Target, the DUF4258 domain-containing protein: MDSPSNRSRTLSEVIPDFGFHKITIRRHAFEQMYIRRISEDDIEEIILTGKVIEQYPDDYPLPSYLICGFARARMLHVVAAFNCDAGDIIVITAYEPDDDHFVSGKTRREL

Starting minibinder: QLELDDDDAFVLMNASAYEYMPEEEIIETMKLLKKYFSKEELEYLIEQIEKRFPYDKKMKRAVKKLKKIVN

All structures and binding outcomes here are computed predictions, with no experiments behind them.

## Design 1: Glu3Thr+Glu19Tyr

Both replacements fell in binder loops. Glu3 had only grazed target Arg27, while Glu19 had hydrogen-bonded to target His28 and Thr93. The variant's predicted engagement with the target faded, so the starting sequence remained the current lead. No reliable bound arrangement emerged. Trading the well-connected Glu19 carboxylate for a bulky ring was the likelier cause, though neither change was tried alone.

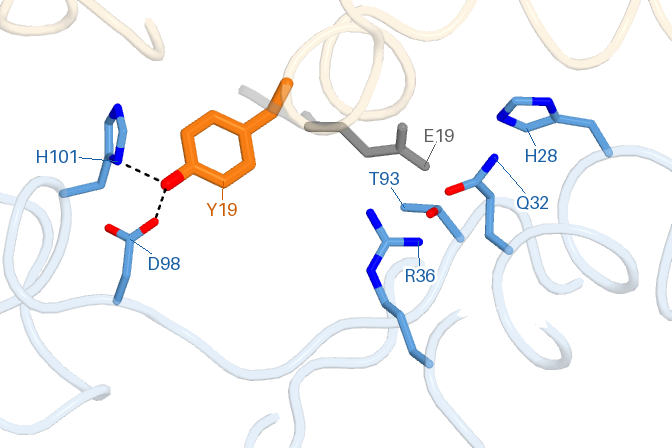
Glu19Tyr near target His28, Thr93 and His101, with the old side chain gray, the new one orange and target residues blue. These views use one predicted model apiece and draw its polar contacts as dashes; the discussion ignores those that don't recur across predictions.

## Design 2: Glu19Asn+Tyr44Glu

Along with Glu19, this design changed Tyr44, which sat in the binder's third helix and brushed target Asp58. Predicted affinity declined sharply, and the binder could not be placed with confidence. Asparagine can hydrogen-bond, but it lacks glutamate's charge, while Glu44 may have been repelled by target Asp58.

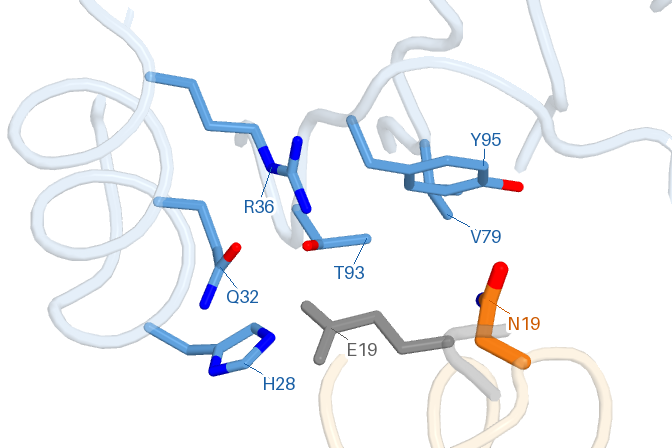
Glu19Asn with target His28, Thr93 and Tyr95.

## Design 3: Glu19Ala+Tyr44Leu

The same binder positions, one bonded to target His28 and Thr93 and the other skirting Asp58, received nonpolar side chains. All told, the variant was predicted to bind far more weakly, again without a dependable pose. Large, polar and small substitutes for Glu19 had now all accompanied losses, suggesting that its acidic group mattered.

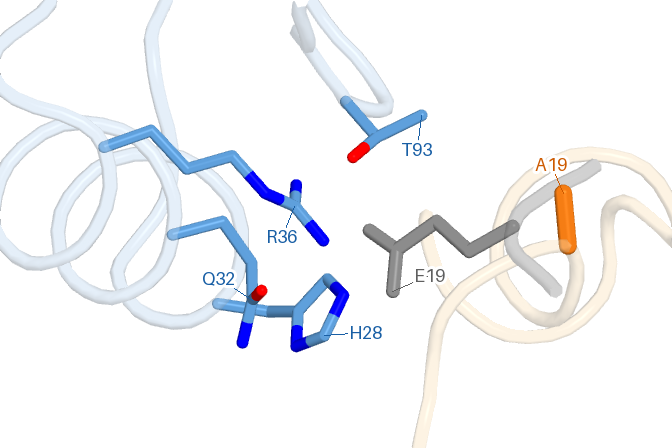
Glu19Ala with target His28, Gln32, Arg36 and Thr93.

## Design 4: Tyr18Val+Tyr20Leu

These loop tyrosines flanked the binder's Glu19. Tyr18 had packed against target Tyr56, Val79 and Ile92 and hydrogen-bonded to Asp59, and Tyr20 had rested on target His101. The modelled variant associated much less readily than the current lead and found no convincing fit. Removing both rings may have left the loop too little surface to lay against the target.

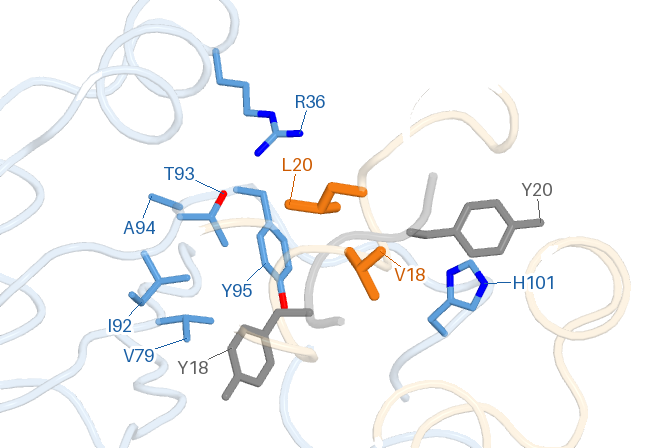
Tyr18Val+Tyr20Leu laid onto the earlier design's pose, near target Val79, Ile92 and His101.

## Design 5: Asn14Tyr+Tyr18Phe

The binder's loop residue Asn14 had hydrogen-bonded to the backbone of target Tyr60 and leaned on Ile92. Tyr18 had used its hydroxyl to reach target Asp59. Predicted binding strength was far lower than for the current lead, and the pose was uncertain. A large ring at position 14 plausibly did not fit where the small amide had bonded, although the effect of Phe18 could not be separated out.

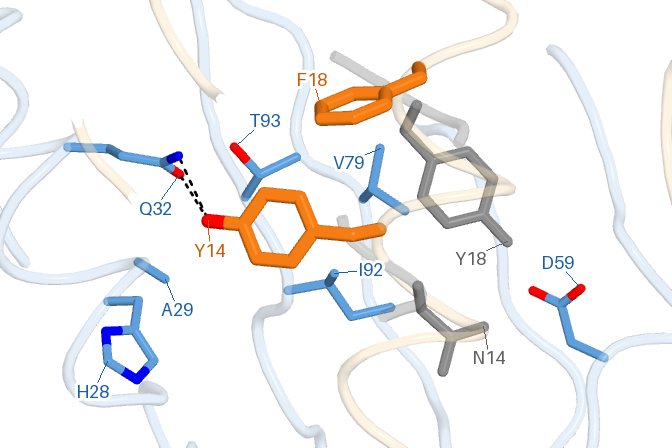
Asn14Tyr+Tyr18Phe with target His28, Asp59, Val79 and Ile92.

## Design 6: Asn14Val+Tyr44Asn

This design changed the binder's Asn14, with its bond to the target Tyr60 backbone, and Tyr44, at the edge of target Asp58. Computed binding came out much weaker, with no trustworthy placement. Valine is close to asparagine in size but its side chain cannot hydrogen-bond, so position 14 probably needed the amide as well as a compact shape.

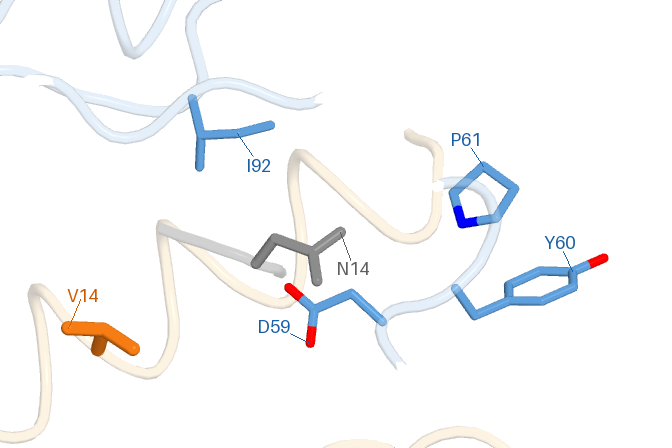
Asn14Val laid onto the earlier design's pose, near target Asp59, Tyr60, Pro61 and Ile92.

## Design 7: Tyr18Phe+Tyr55His

The binder's Tyr18 had lain against target Tyr56, Val79 and Ile92 and bonded to Asp59. Tyr55, in a later loop, had packed against target Glu110 and Leu111. Predicted engagement intensified greatly, and this variant became the current lead.

The binder shifted on the target. Phe18 kept no stable contact, while His55 hydrogen-bonded to the backbone of target Glu110. Binder Phe10 gained target Leu62 and Ile90, and Val11 reached target His28. Binder Asp5 lost its salt bridge to target Arg26, and Ala15 left target His28 and Ile92. The new histidine bond and the resettled interface may both have helped, but neither replacement could take sole credit.

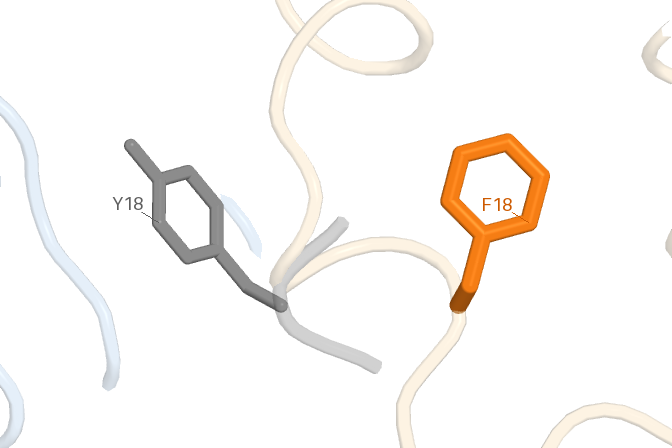
Tyr18Phe with the old binder laid onto the new pose, where no target residue is close enough to be drawn.

## Design 8: Val11Glu+Arg52Lys

Val11, in the binder's first helix, had packed on target His28 and Ile92. Arg52, in the third, had touched target Tyr56, formed a salt bridge with Asp59 and made a backbone hydrogen bond with Arg108. Predicted affinity declined steeply.

Glu11 packed against target Arg26 and His28 and bonded to the backbone of His28 and Ala29. Lys52 kept the Tyr56 and Asp59 contacts but lost the Arg108 bond. That made lysine the likelier culprit, though the contacts hardly explained so large a drop.

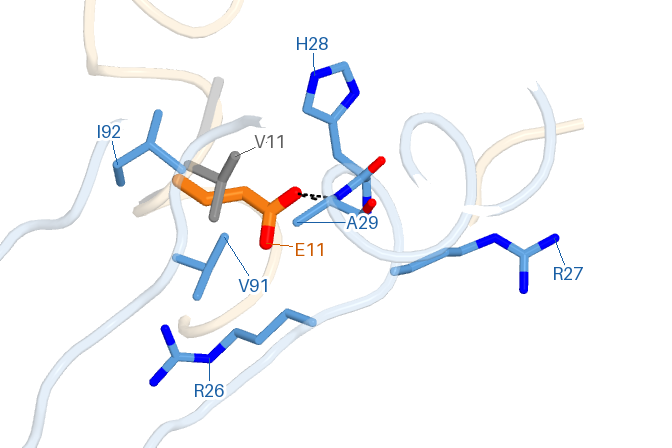
Val11Glu with target Arg26, His28, Ala29 and Ile92.

## Design 9: Ser16Ala+Ala17Phe

In the binder's loop, Ser16 had sat against target Val79, and Ala17 had lightly touched target His28 and Ile92. Overall, the variant was expected to bind much more weakly. Ala16 kept Val79, and Phe17 packed on target His28 and Gln32. However, binder Val11 lost target His28 and Ile92, and binder Asn14 lost a hydrogen bond to target Ser64. The ring may have made room for itself at its neighbours' expense.

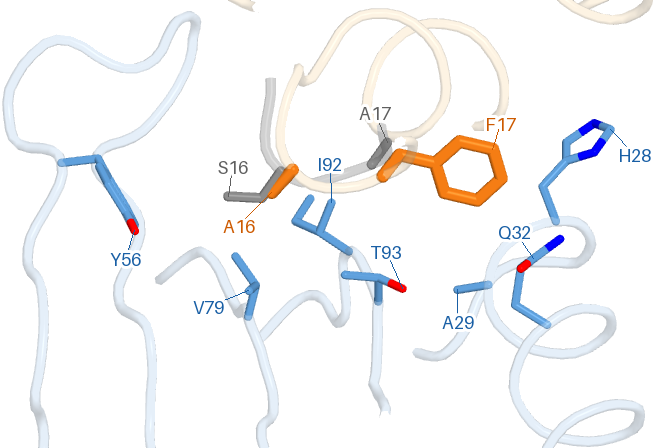
Ser16Ala+Ala17Phe with target His28, Gln32, Val79 and Ile92.

## Design 10: Phe10Val+Leu12Asp

Both positions lay in the binder's first helix. Phe10 had covered a hydrophobic patch of target Pro61, Leu62, Ala81, Ile90 and Ile92, and Leu12 had packed on target His28. The modelled variant associated far less readily than the current lead and had no well-defined pose. Valine was perhaps too short to reach the patch, and aspartate removed a nonpolar contact at the same time.

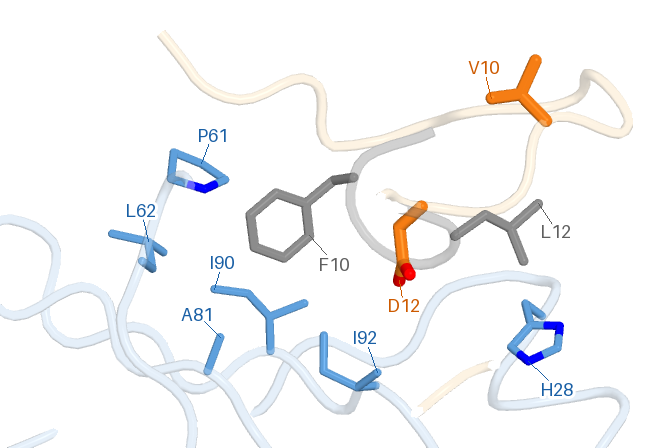
Phe10Val+Leu12Asp laid onto the earlier design's pose, near target His28, Pro61, Leu62 and Ile90.

## Design 11: Ala17Gly+Phe53Trp

The binder's Ala17 had skimmed target His28 and Ile92, and its loop residue Phe53 had packed against target Arg108. Binding strength looked far lower than the current lead's in the prediction.

Gly17 only grazed target Ile92 and Thr93, and Trp53 scarcely met Arg108. Contacts formed elsewhere, but binder Ser16, Glu19 and His55 lost their packing on target Val79, Tyr95 and Glu110, respectively. Glycine may have loosened one loop while tryptophan fitted poorly in the other.

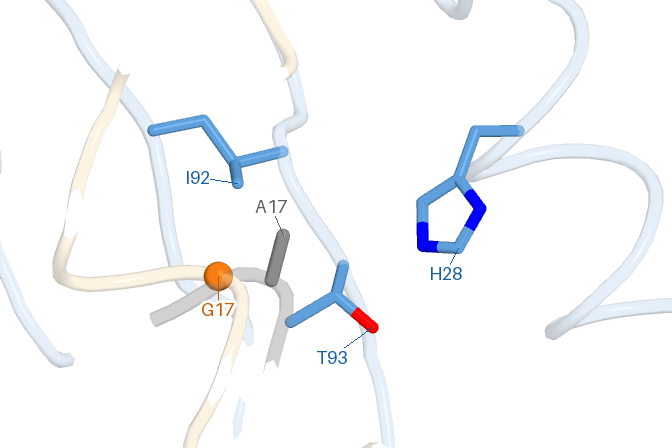
Ala17Gly with target His28, Ile92 and Thr93.

## Design 12: Ser16Asp+Phe53Tyr

The binder's Ser16 had rested on target Val79, and Phe53 on target Arg108. With these replacements, predicted binding came out much weaker, and no credible complex formed. Burying a charge beside valine is costly, which made Asp16 a reasonable suspect, but the added hydroxyl at position 53 could also have contributed.

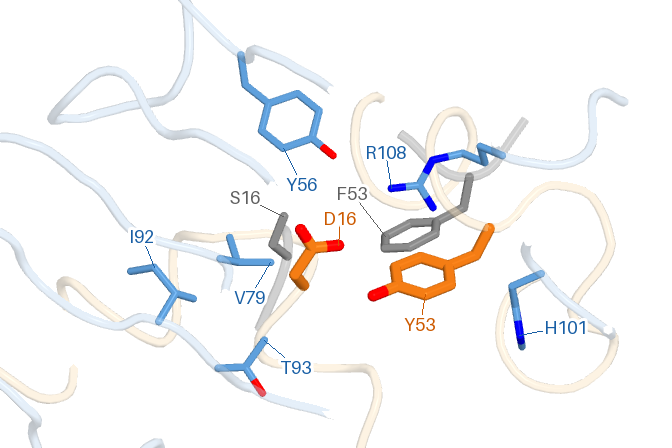
Ser16Asp+Phe53Tyr with target Tyr56, Val79, Ile92 and Arg108.

## Design 13: Leu12Ala+His55Tyr

The binder's Leu12 had packed on target His28, and His55 had bonded to the target Glu110 backbone. Predicted engagement weakened. Ala12 made no lasting contact, and the restored Tyr55 touched Glu110 without the hydrogen bond. Binder Tyr44 also slipped off target Tyr60. Each replacement gave up an interaction, so they may have shared the cost.

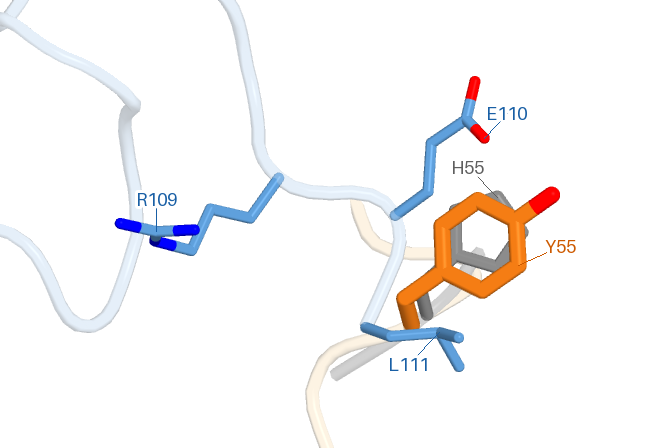
His55Tyr with target Arg109, Glu110 and Leu111.

## Design 14: Glu19Asp+Gln48Leu

In the current lead, Glu19 had packed on target Tyr95 and formed a salt bridge with Arg108. Gln48, in the binder's third helix, had brushed target Asp58 and Asp59. Predicted affinity held about steady, and the current lead was kept.

Asp19 preserved the salt bridge and hydrogen-bonded to Tyr95, while Leu48 stayed peripheral. In this pose, charge apparently mattered more than length at position 19.

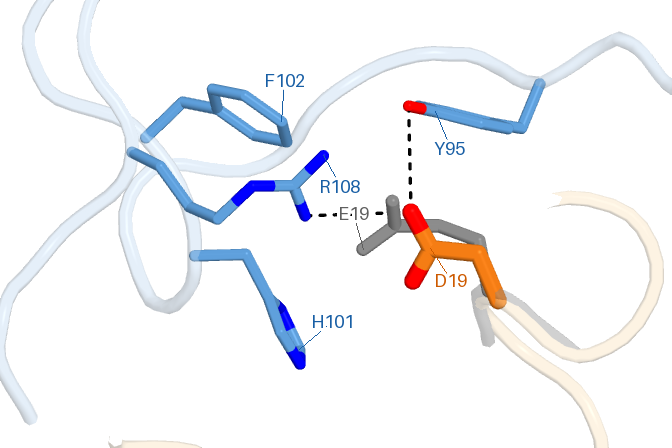
Glu19Asp with target Tyr95, His101, Phe102 and Arg108.

## Design 15: Tyr44Trp+Arg52Lys

Since the pose shift, the binder's Tyr44 had bonded to the target Asp58 backbone and packed on Tyr60. Arg52 had engaged target Tyr56, Asp59 and Arg108. All told, the variant was predicted to bind more weakly.

Trp44 kept only the packing, and Lys52 again lost the Arg108 bond. Binder Phe10 also came away from target Pro61, Leu62 and Ile90. A second decline with lysine suggested that arginine supplied more than positive charge.

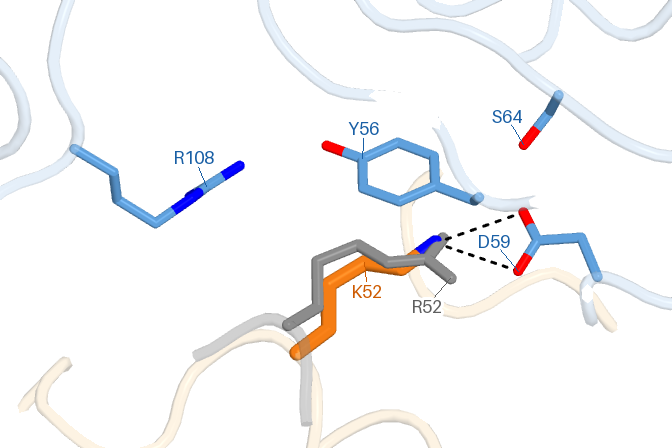
Arg52Lys with target Tyr56, Asp59, Ser64 and Arg108.

## Design 16: Ser16Gln+His55Tyr

The binder's Ser16 had touched target Val79, and His55 had held the target Glu110 backbone. The modelled variant associated less readily than the current lead. Gln16 kept Val79 and added a hydrogen bond to target Tyr56, but Tyr55 again lacked the backbone bond, and binder Glu19 moved from target Tyr95 to His101. Tyr55 was the common factor with design 13, pointing to that missing bond.

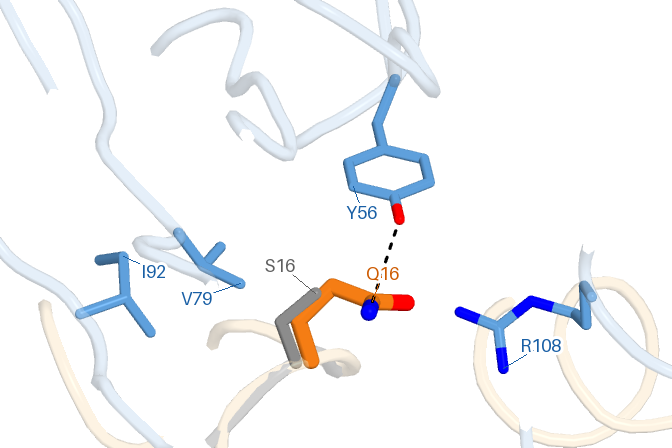
Ser16Gln with target Tyr56, Val79, Ile92 and Arg108.

## Design 17: Tyr20Phe+His55Asn

The binder's Tyr20 had packed against target Tyr95, Asp98 and His101 and hydrogen-bonded to Asp98. His55 had bonded to the target Glu110 backbone. Predicted binding strength seemed level with the current lead, which stayed in place.

Phe20 lost Asp98 but kept Tyr95 and His101, and Asn55 preserved the backbone bond. The ring at position 20 and a compact hydrogen-bonding group at 55 appeared to be sufficient.

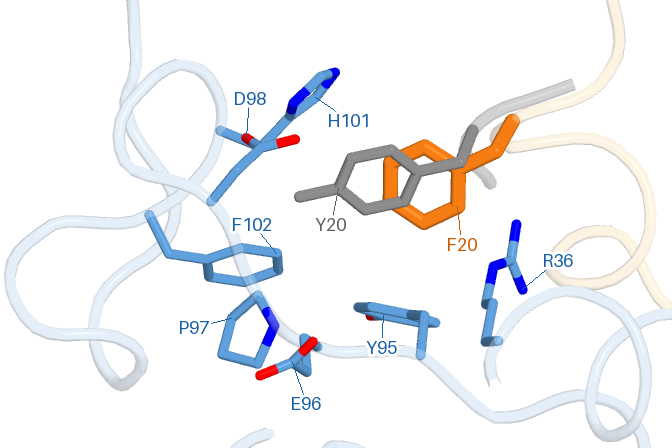
Tyr20Phe with target Tyr95, Asp98 and His101.

## Design 18: Phe10Leu+Val11Glu

In the binder's first helix, Phe10 had covered the target patch around Pro61, Leu62 and Ile90, and Val11 had packed on target His28 and Ile92. Computed binding came out stronger, and the variant became the current lead.

Leu10 settled against target Tyr60 and Pro61. Glu11 packed on target Arg26 and His28 and bonded to the backbone of His28 and Ala29, while binder Leu4 gained target Arg27. Those target residues begin a helix, where exposed backbone NH groups suit a carboxylate. Glu11 had made the same bonds in the much weaker design 8, so any benefit probably depended on keeping Arg52, having Leu10, or both.

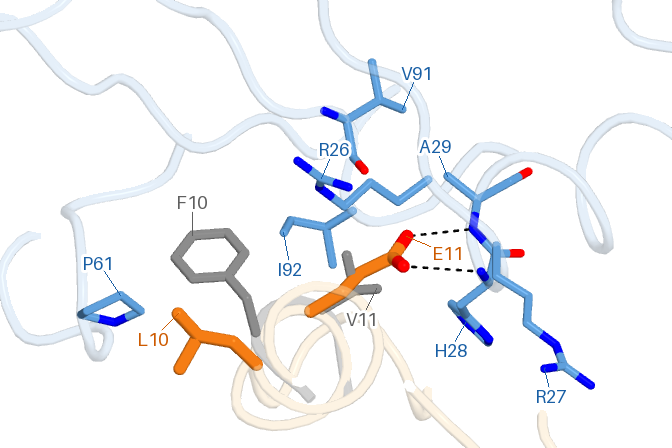
Phe10Leu+Val11Glu with target Arg26, His28, Ala29 and Pro61.

## What the predictions favor

The best design overall was design 18, carrying Phe10Leu+Val11Glu+Tyr18Phe+Tyr55His. It had a confidently modelled interface and was predicted to bind far better than the start.

Final sequence: QLELDDDDALELMNASAFEYMPEEEIIETMKLLKKYFSKEELEYLIEQIEKRFPHDKKMKRAVKKLKKIVN

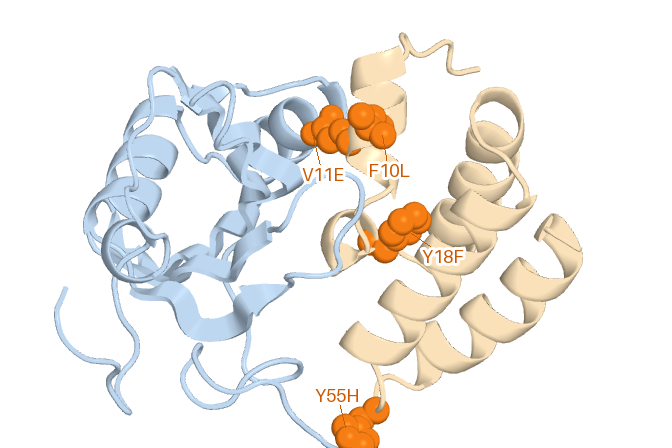
The final complex, with the target pale blue, the binder pale orange and side chains that differ from the start as orange spheres.

Because replacements came in pairs, preferences at single positions remain inferences. In the binder's first helix, the predictions favored Glu11 against the target His28 and Ala29 backbone, flanked by sizeable nonpolar residues: Leu10 on target Tyr60 and Pro61, and Leu12 on His28. Binder Asp7 added a salt bridge to target Arg26.

In the following loop, they favored Asn14 bonding to target Asp59 and Ser64, with small Ser16 and Ala17 beside it. Position 19 suited an acid facing target Arg108, and position 20 an aromatic ring against Tyr95 and His101. Phe18 belonged to the best design despite having no steady contact.

Further along, they favored Tyr44 against target Asp58 and Tyr60, Arg52 linking target Tyr56, Asp59 and Arg108, and histidine or asparagine at 55 for the target Glu110 backbone.

The predictions argued against removing the charge at 19, losing the amide at 14, putting valine at 10 or shortening Leu12, and changing Ser16, Ala17 or Phe53. Lysine at 52 and tyrosine at 55 were also best avoided, since each kept nearby contacts while giving up a backbone hydrogen bond.